# Substitutions at the interface of an antibody Fv with RelE toxin

An arginine on a helix of RelE, the toxin of the RelEB toxin-antitoxin system from Pseudomonadota, marked the site studied here. In the starting antibody Fv, residues from both the heavy and the light chain lay close to it. All structures and binding changes were predicted by a computational model, and none was measured.

Target sequence: MLTVIETAMFRRYADAVWDDEERMEFVDFIAANPEAGDVIPGAAPLRKVRWAREGMGKRGGVRVIYFATLADGTVSLLIVYPKAKTEDLSPAFLRELRKMFKE

Starting Fv: VH: QVQLQQWGAGLLKPSETLSLTCAVYGGSVSLQVWSWIRQPPGKGLEWIGEIILGRFINYNPSLKSRVTMSVDTSKNQFSLKVSSVTAADTAVYFCARLGEGKPFIVVWGKGTTVTVSS VL: QSVLTQPPSASGTPGQRVSISCSGSSSNSGFNKVWWYQQLPGTAPKLLIFSNNKRPSGVPDRFSGSKSGTSASLAISGLRSEDEADYYCAAADSNTLDKVFGTGTKVTVL

Computed backbone of the complex, before any changes:
């Protein structure tokens, strides 16, 4: 089990997309499964993982952008956004995230 | 304590561009989330958009085609432009700061009254 | 687009309790946490309640919030003349992330 670090940006979006119980379920999952998400091409070591929300009909799932630092025993959660949102994160946006938090 | 001071032209003609600026004191425009909100006379509040950590900008989709928000890190300021204004853009405009890691506003500017003549 | 609907007005006499509802108009657009603003005449809004039911430092405990399902409520107990103001709920749409303000409620102290 890795230590999960929630960034301020992640906390802000998590309040919009999850209740507290769903957020805790995700945090417990990713702490135990730090490599569950796919490495994002062009933005390594950032990973993207999908997560189903309870009552998945019109609400749909979410996507979480994160990275793991296994040598330090940590997983850093950077942002979560609803799958149904029409705008995808651009490669430039993901590189900005990597720069802000990895380095 | 973060303080916000805002300014801009208060009287515009239709089709002109509204330009407002908010200066940040006691904080950094690059480290927090900043927002613009407007309130037409006698009406409710309307979220215009937000700037996240000086880099990421989200707009109200109903205004997105006419609105540009920007940051000037060297002056520790952020700005709003609304193009092609009409009488419907007459409002008090507020700049604001969100709480750290929070989706809600905790500091409001005093507001700038903007009137678009008919 | 999500809408947060409030009654346009509410009133009471000093010492009474006034409640203001806040309801989402779309049954499938969720909001998970609601916050409330007080706007005194001629001033900028001020945060009154956050995360459904929490008060910032300096807000009296006669202001309280709650949320059940798709509805939220602000209650003002021990109503005072200085509570005469406009009150707005707000939330972020859980699917679009857009910020939404409620339609607003004018509270009058009789």
């Amino acid at each position: 089990m890795l230590t999960v670090i929630e960034t301020a940006m992640f906390r802000r979006y998590a309040d919009a997309v999850w209740d507290d119980e769903e957020r805790m379920e995700f945090v417990d999952f990713i702490a135990a499964n730090p490599e569950a998400g796919d490495v994002i091409p062009g933005a390594a070591p950032l990973r993207k993982v999908r997560w189903a929300r309870e009552g998945m009909g019109k609400r749909g799932g979410v996507r979480v952008i994160y990275f793991a630092t296994l040598a330090d025993g940590t997983v850093s959660l950077l942002i979560v956004y609803p799958k149904a949102k029409t705008e995808d994160l651009s490669p430039a946006f993901l590189r900005e995230l990597r720069k802000m938090f990895k380095e | 304590q973060v303080q916000l001071q805002q300014w801009g032209a208060g009287l515009l003609k239709p089709s002109e561009t509204l330009s407002l600026t908010c200066a940040v004191y006691g904080g950094s425009v690059s480290l927090q989330v900043w927002s613009w909100i407007r309130q037409p006379p006698g009406k409710g509040l309307e979220w215009i958009g937000e700037i996240i950590l000086g880099r990421f900008i989200n707009y109200n989709p109903s205004l997105k085609s006419r609105v540009t928000m920007s940051v000037d890190t060297s002056k520790n300021q952020f700005s709003l432009k609304v193009s092609s204004v009409t009488a419907a853009d007459t409002a008090v405009y507020f700049c604001a700061r969100l709480g750290e890691g929070k989706p809600f506003i905790v500091v409001w500017g005093k507001g700038t009254t903007v009137t678009v003549s008919s | 687009q999500s809408v947060l609907t409030q009654p346009p007005s509410a009133s009471g006499t000093p010492g009474q309790r006034v409640s203001i509802s806040c309801s989402g108009s779309s049954s499938n657009s969720g909001f998970n946490k609601v916050w409330w603003y007080q706007q005194l005449p001629g001033t900028a809004p001020k945060l009154l309640i956050f995360s459904n039911n929490k008060r910032p430092s300096g807000v009296p405990d006669r202001f309280s919030g709650s949320k059940s399902g798709t509805s939220a409520s602000l209650a003002i107990s021990g109503l005072r003349s200085e509570d005469e103001a406009d009150y707005y709920c707000a939330a972020a749409d859980s699917n679009t992330l857009d910020k939404v303000f409620g339609t607003g409620t004018k509270v009058t102290v009789l």

Residues were numbered sequentially along each chain, not by an antibody scheme. Each variant was built on and compared with the template, meaning the best design up to that point.

## CDR-H3 and the light-chain loops

Light-chain N32L, in CDR-L1, left the ranking about level and was not kept. The asparagine had hydrogen-bonded to the backbone of target A16 and rested against W18, whereas leucine lay against target V17 and W18. The added nonpolar contact may have offset the lost bond.

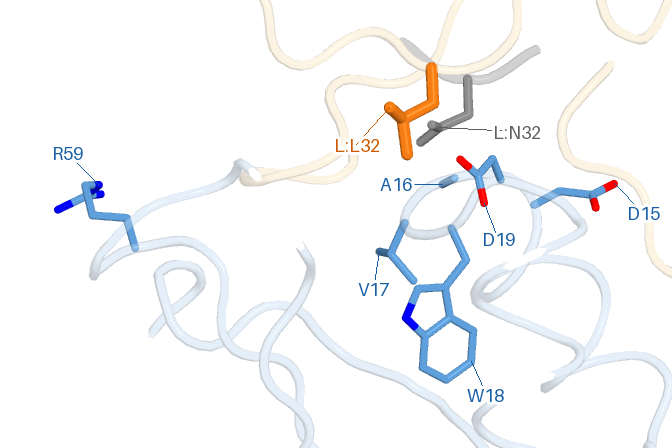
Light-chain N32L, with the old side chain in gray, the new one in orange, and target residues including A16, V17 and W18 in blue. These views use one predicted model apiece and draw its polar contacts as dashes; a bond that most other predictions lack is treated as absent in the text.

Heavy-chain G101T, in CDR-H3, was favored by the calculation and entered the template. Threonine preserved the main-chain hydrogen bond to target R12 and reached A8 and R11, helix surface that glycine had no side chain to cover. The backbones of heavy-chain G99 and E100 also bonded to R12, which lost both its salt bridge to heavy-chain E50 and its proximity to the positive light-chain K99. A closer fit of loop to helix probably contributed.

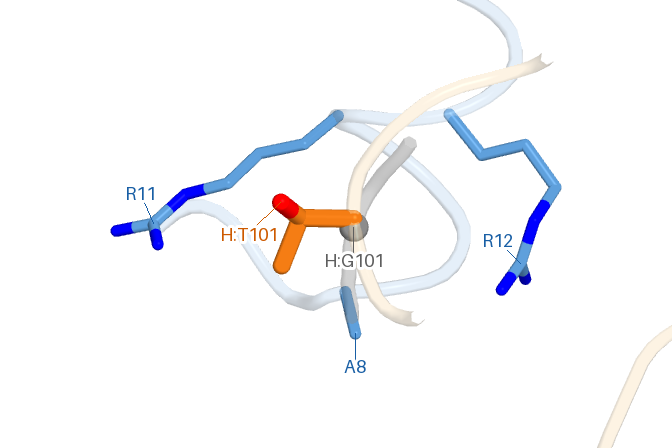
Heavy-chain G101T with target A8, R11 and R12.

The variant combining heavy-chain L98Y and G99S in CDR-H3 with light-chain S94T in CDR-L3 ranked worse. Tyrosine only grazed target R12, as leucine had, and threonine kept the backbone bond to target R53. Heavy-chain position 99, however, lost its bond to R12, and light-chain N32 parted from target D19. Glycine may have allowed a loop shape that serine did not, although that substitution was not isolated.

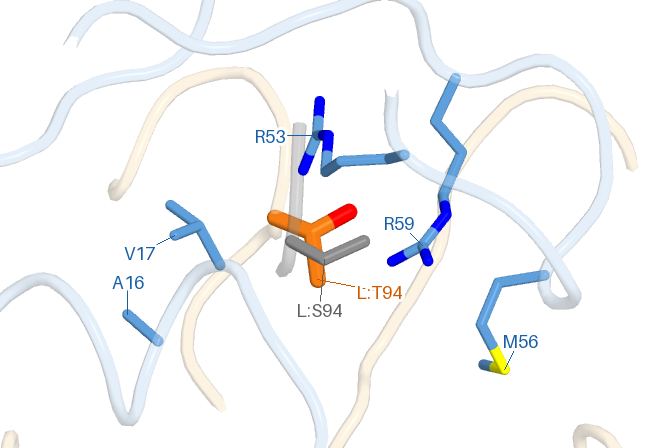
Light-chain S94T with target V17, R53 and M56.

Light-chain L97K, in CDR-L3, was strongly disfavored by the calculation. Leucine had sat against the rings of target Y13 and P82. The variant could not be placed reliably, so its contacts were unknown, but putting a charge against this largely nonpolar surface was a plausible cost.

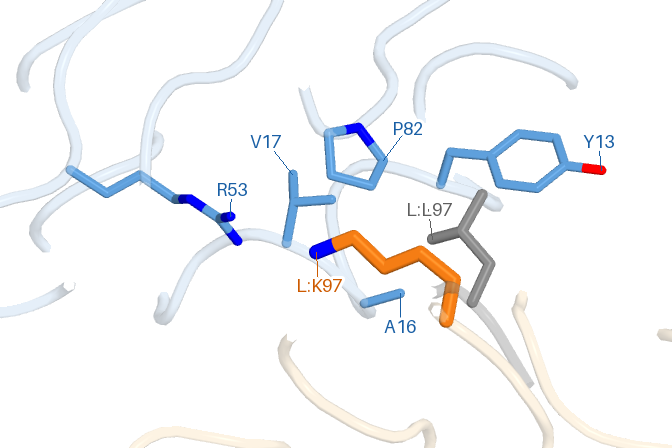
Light-chain L97K, superimposed on the template pose, with target Y13, R53 and P82.

## CDR-H2 and the interface margins

With heavy-chain I52E, in CDR-H2, the modelled interaction became stronger, and this variant became the template. Glutamate retained the contacts of isoleucine with target M9 and Y13 while adding a salt bridge to R12 and a hydrogen bond to Y13. Its aliphatic stem and charged tip apparently suited this mixed surface well enough to outweigh the loss of contacts from heavy-chain L53 to target M9 and from heavy-chain G99 to target R12.

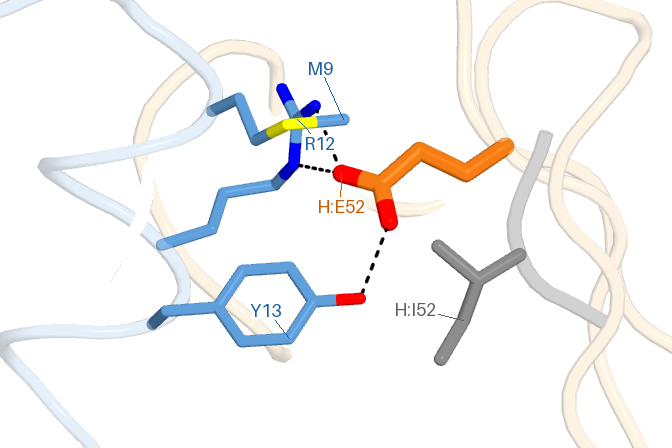
Heavy-chain I52E with target M9, R12 and Y13.

Light-chain S29V, in CDR-L1, had a large negative predicted effect. Neither residue touched the target consistently. Nearby, light-chain F31 met target V17 and light-chain N32 shifted its packing from target W18 to A16, while heavy-chain E52 lost packing against target Y13. Valine may have disturbed the loop, but these shifts did not clearly explain so large a drop.

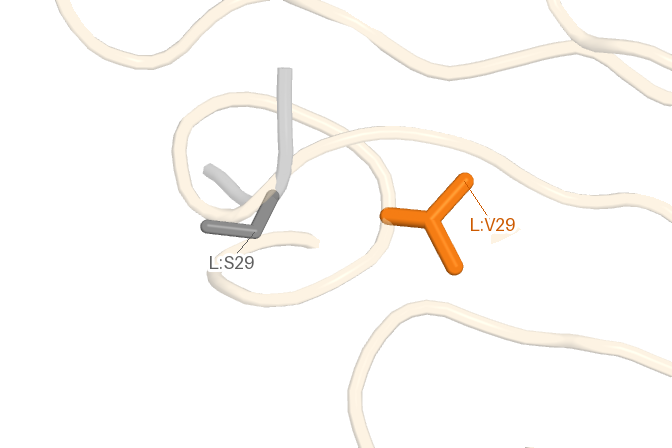
Light-chain S29V, with the template superimposed on the new pose and no target residue near enough to draw.

Light-chain T96E, in CDR-L3, made no appreciable difference to the ranking and was not retained. Both side chains merely brushed target K85, and the new negative charge formed no salt bridge with it.

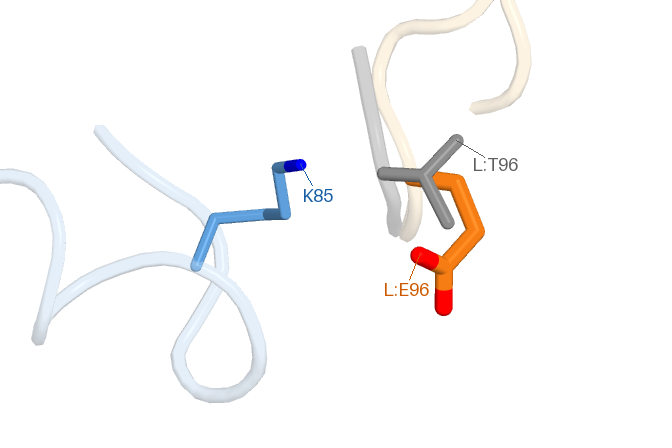
Light-chain T96E with target K85.

Heavy-chain V33A in CDR-H1, heavy-chain R55E in CDR-H2 and light-chain K33R in CDR-L1 together ranked better, and all were carried forward. Alanine largely withdrew from target R12. Heavy-chain position 55 exchanged a salt bridge to target E96 and contact with M100 for packing against A92 and F93, and heavy-chain L53 settled against target M9, F93 and E96.

The light-chain arginine kept the salt bridges of lysine to target D15 and D20 and added hydrogen bonds to the backbones of D15 and W18, as its broad guanidinium group allowed. The gain could not be assigned to any single substitution.

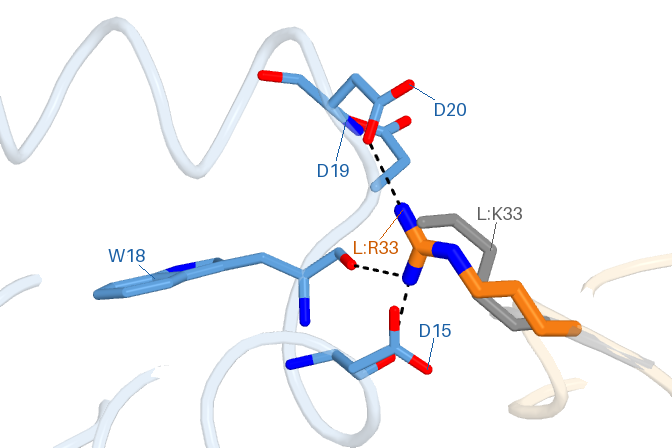
Light-chain K33R with target D15, W18, D19 and D20.

## The loops facing target D15 and R53

Heavy-chain P103K, in CDR-H3, made the modelled interaction much weaker. Proline had rested on target D15, whereas lysine lay against R12 and Y13. Heavy-chain L98 lost its packing with target R12, and heavy-chain F56 and I57 released target K85. A positive charge next to R12 may have unsettled the wider interface.

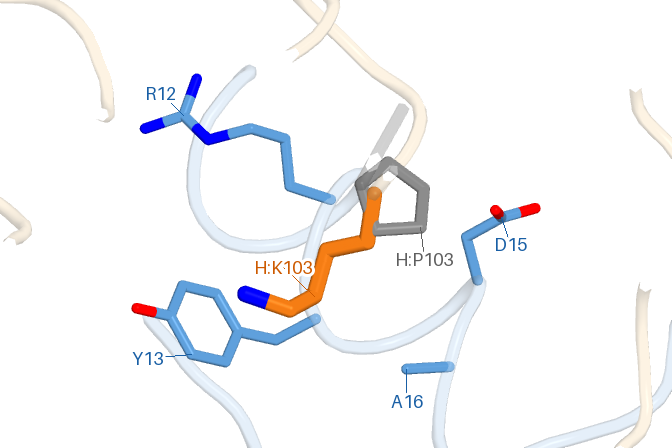
Heavy-chain P103K with target R12, Y13, D15 and A16.

Light-chain R33S in CDR-L1, combined with light-chain A92E and S94N in CDR-L3, ranked far worse. No dependable arrangement of the complex emerged. Serine removed the charge that had paired with target D15 and D20, and glutamate introduced an acid at a position near target A16. Poorer charge matching was a possible cause, but the individual effects were unresolved.

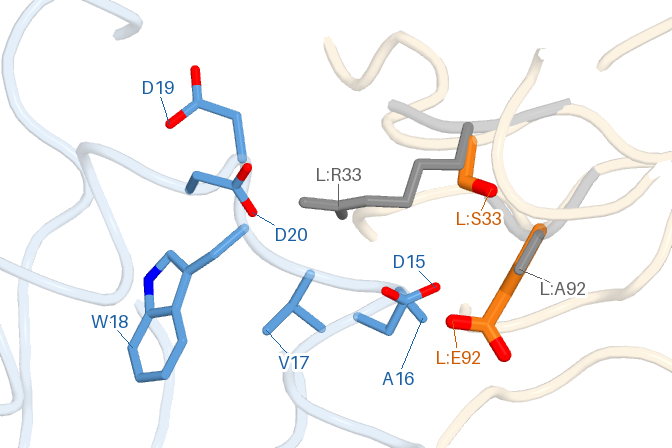
Light-chain R33S and A92E, superimposed on the template pose, with target D15, A16 and D20.

For heavy-chain E52N together with light-chain N32F and R33K, the predicted effect was negative. In CDR-H2, asparagine kept the contacts with target M9 and Y13 but offered R12 a neutral hydrogen bond in place of the salt bridge. In CDR-L1, phenylalanine traded the bond to target A16 for contact with V17, W18 and D19, and lysine kept the salt bridges but lost the bonds to the target backbone. These polar losses may have acted jointly.

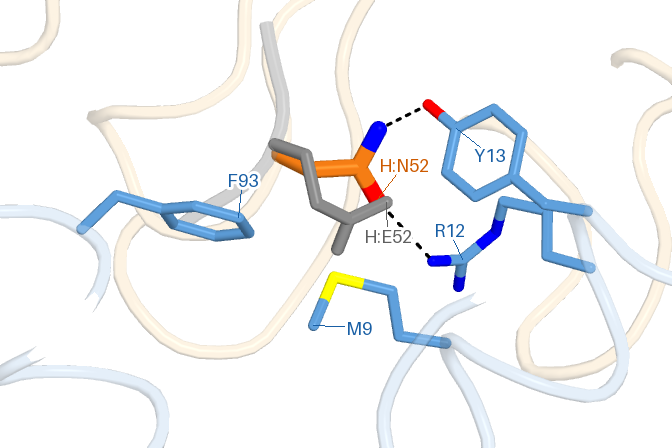
Heavy-chain E52N with target M9, R12, Y13 and F93.

Light-chain S94L was essentially neutral in the calculation, and the template stood. The bond from the CDR-L3 backbone to target R53 survived, as did contact with V17. Leucine also reached target M56, but light-chain N32 lost its bond to target A16, perhaps cancelling any benefit.

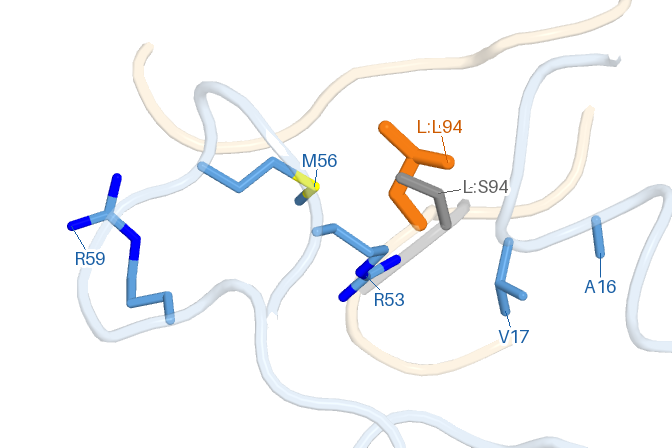
Light-chain S94L with target V17, R53 and M56.

## The surface around target R12 and Y13

Heavy-chain F56Y, in CDR-H2, ranked about the same as the template and was not adopted. Either ring nestled among target Y13, I79, L89 and F93. Tyrosine gained a hydrogen bond to target T86 but gave up contact with Y81 and K85, in what appeared to be an even exchange.

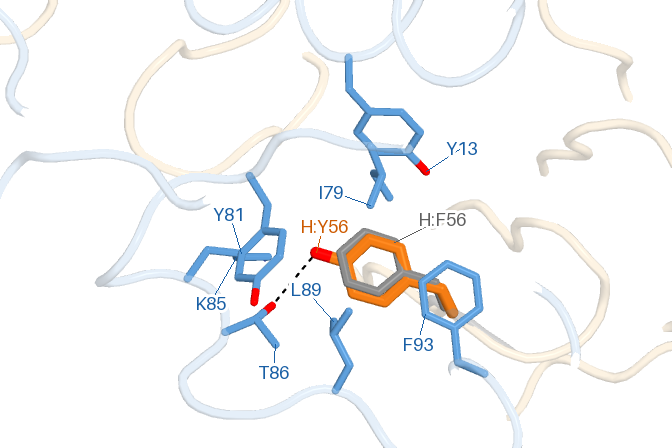
Heavy-chain F56Y with target Y13, I79, T86, L89 and F93.

The combination of heavy-chain T101I with light-chain N95S and L97M was disfavored by the calculation. In CDR-H3, isoleucine held on to target R11 and R12 but lost A8. In CDR-L3, the shorter serine lost the hydrogen bond to target R53, while methionine extended the packing from target Y13 and P82 to V17 and Y81. That broader contact seemingly failed to compensate, though no substitution could be singled out.

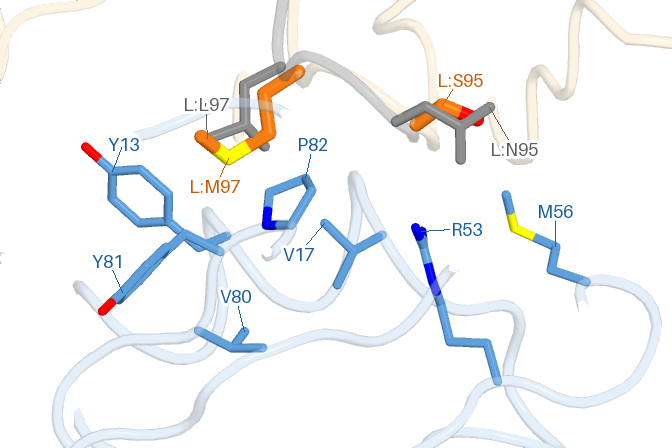
Light-chain L97M and N95S with target Y13, V17, R53, Y81 and P82.

Heavy-chain E52R, G99I and E100M, made together, had a strongly negative predicted effect. The original residues had all engaged target R12, by a salt bridge from CDR-H2 or through the CDR-H3 backbone. The placement of the variant was too uncertain to assign contacts, so repulsion between the arginines and distortion of the loop remained only possibilities.

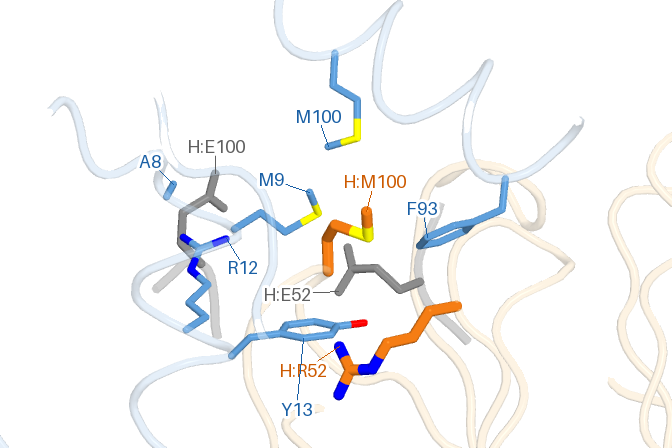
Heavy-chain E52R and E100M with target A8, M9, R12 and Y13.

Heavy-chain A33Y, in CDR-H1, weakened the modelled interaction. Alanine had scarcely reached target R12, whereas tyrosine pressed against both R12 and Y13. Heavy-chain E52 lost target M9 and switched its salt bridge from R12 to K85, leaving heavy-chain E50 to pair with R12. The bulky ring probably displaced a more favorable arrangement.

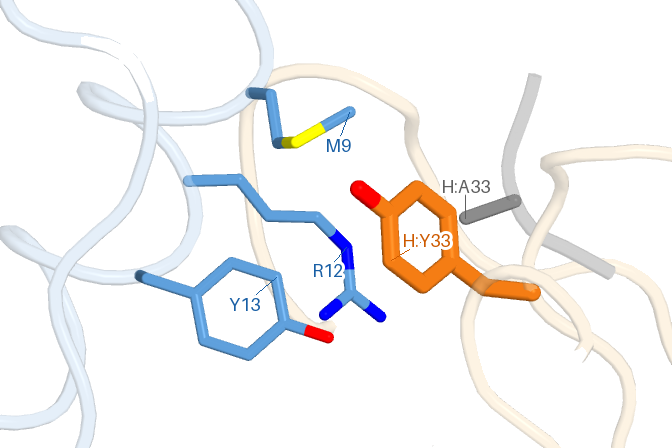
Heavy-chain A33Y with target M9, R12 and Y13.

With heavy-chain P103N, the ranking hardly moved, and proline was retained. Asparagine bonded to the backbone of target R12, lay against R12 and A16, and replaced the packing on D15 with a bond from its own backbone. In return, heavy-chain T101 lost its bond to target R12 and heavy-chain K102 its salt bridge to target D15. This suggested that the penalty for lysine here involved more than the removal of proline.

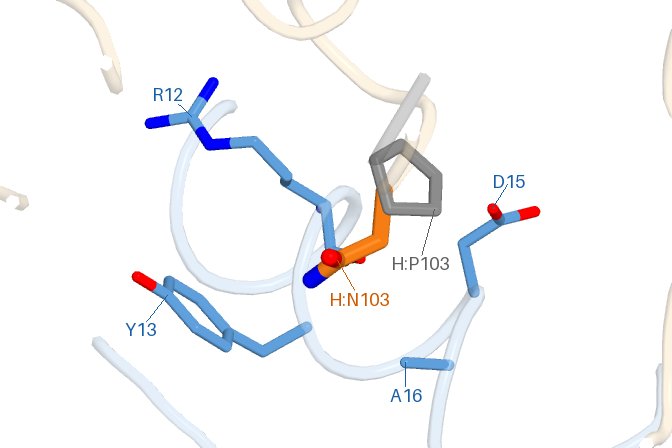
Heavy-chain P103N with target R12, Y13, D15 and A16.

## The whole interface

The best design carried heavy-chain V33A, I52E, R55E and G101T with light-chain K33R. It ranked far better than the starting Fv, and its interface was predicted with confidence.

Final Fv: VH: QVQLQQWGAGLLKPSETLSLTCAVYGGSVSLQAWSWIRQPPGKGLEWIGEIELGEFINYNPSLKSRVTMSVDTSKNQFSLKVSSVTAADTAVYFCARLGETKPFIVVWGKGTTVTVSS VL: QSVLTQPPSASGTPGQRVSISCSGSSSNSGFNRVWWYQQLPGTAPKLLIFSNNKRPSGVPDRFSGSKSGTSASLAISGLRSEDEADYYCAAADSNTLDKVFGTGTKVTVL

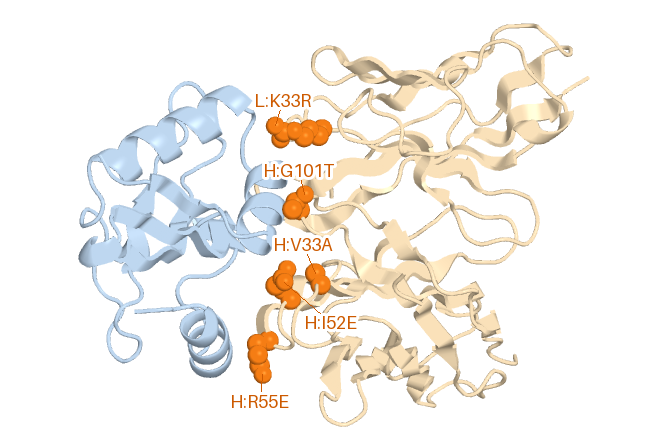
The final complex, with the target in pale blue, the Fv in pale orange and side chains that differ from the start as orange spheres.

The predictions favored a binder that surrounded target R12, with glutamate at heavy-chain position 52, backbone hydrogen bonds from CDR-H3, and threonine at heavy-chain position 101 covering the adjacent helix. The nonpolar surface around target Y13 was served by an aromatic ring at heavy-chain position 56, either phenylalanine or tyrosine, and by leucine at light-chain position 97. Arginine at light-chain position 33 matched target D15 and D20, and light-chain N95 bonded to target R53, although support for both came only from combined substitutions.

The calculation disfavored lysine at light-chain position 97 or heavy-chain position 103, a bulky tyrosine at heavy-chain position 33, and valine at light-chain position 29, despite its lack of steady target contact. Combinations that replaced heavy-chain E52, heavy-chain G99 or light-chain R33 also ranked worse. Extra nonpolar bulk at light-chain position 32 or 94, or an acid at light-chain position 96, brought no predicted gain.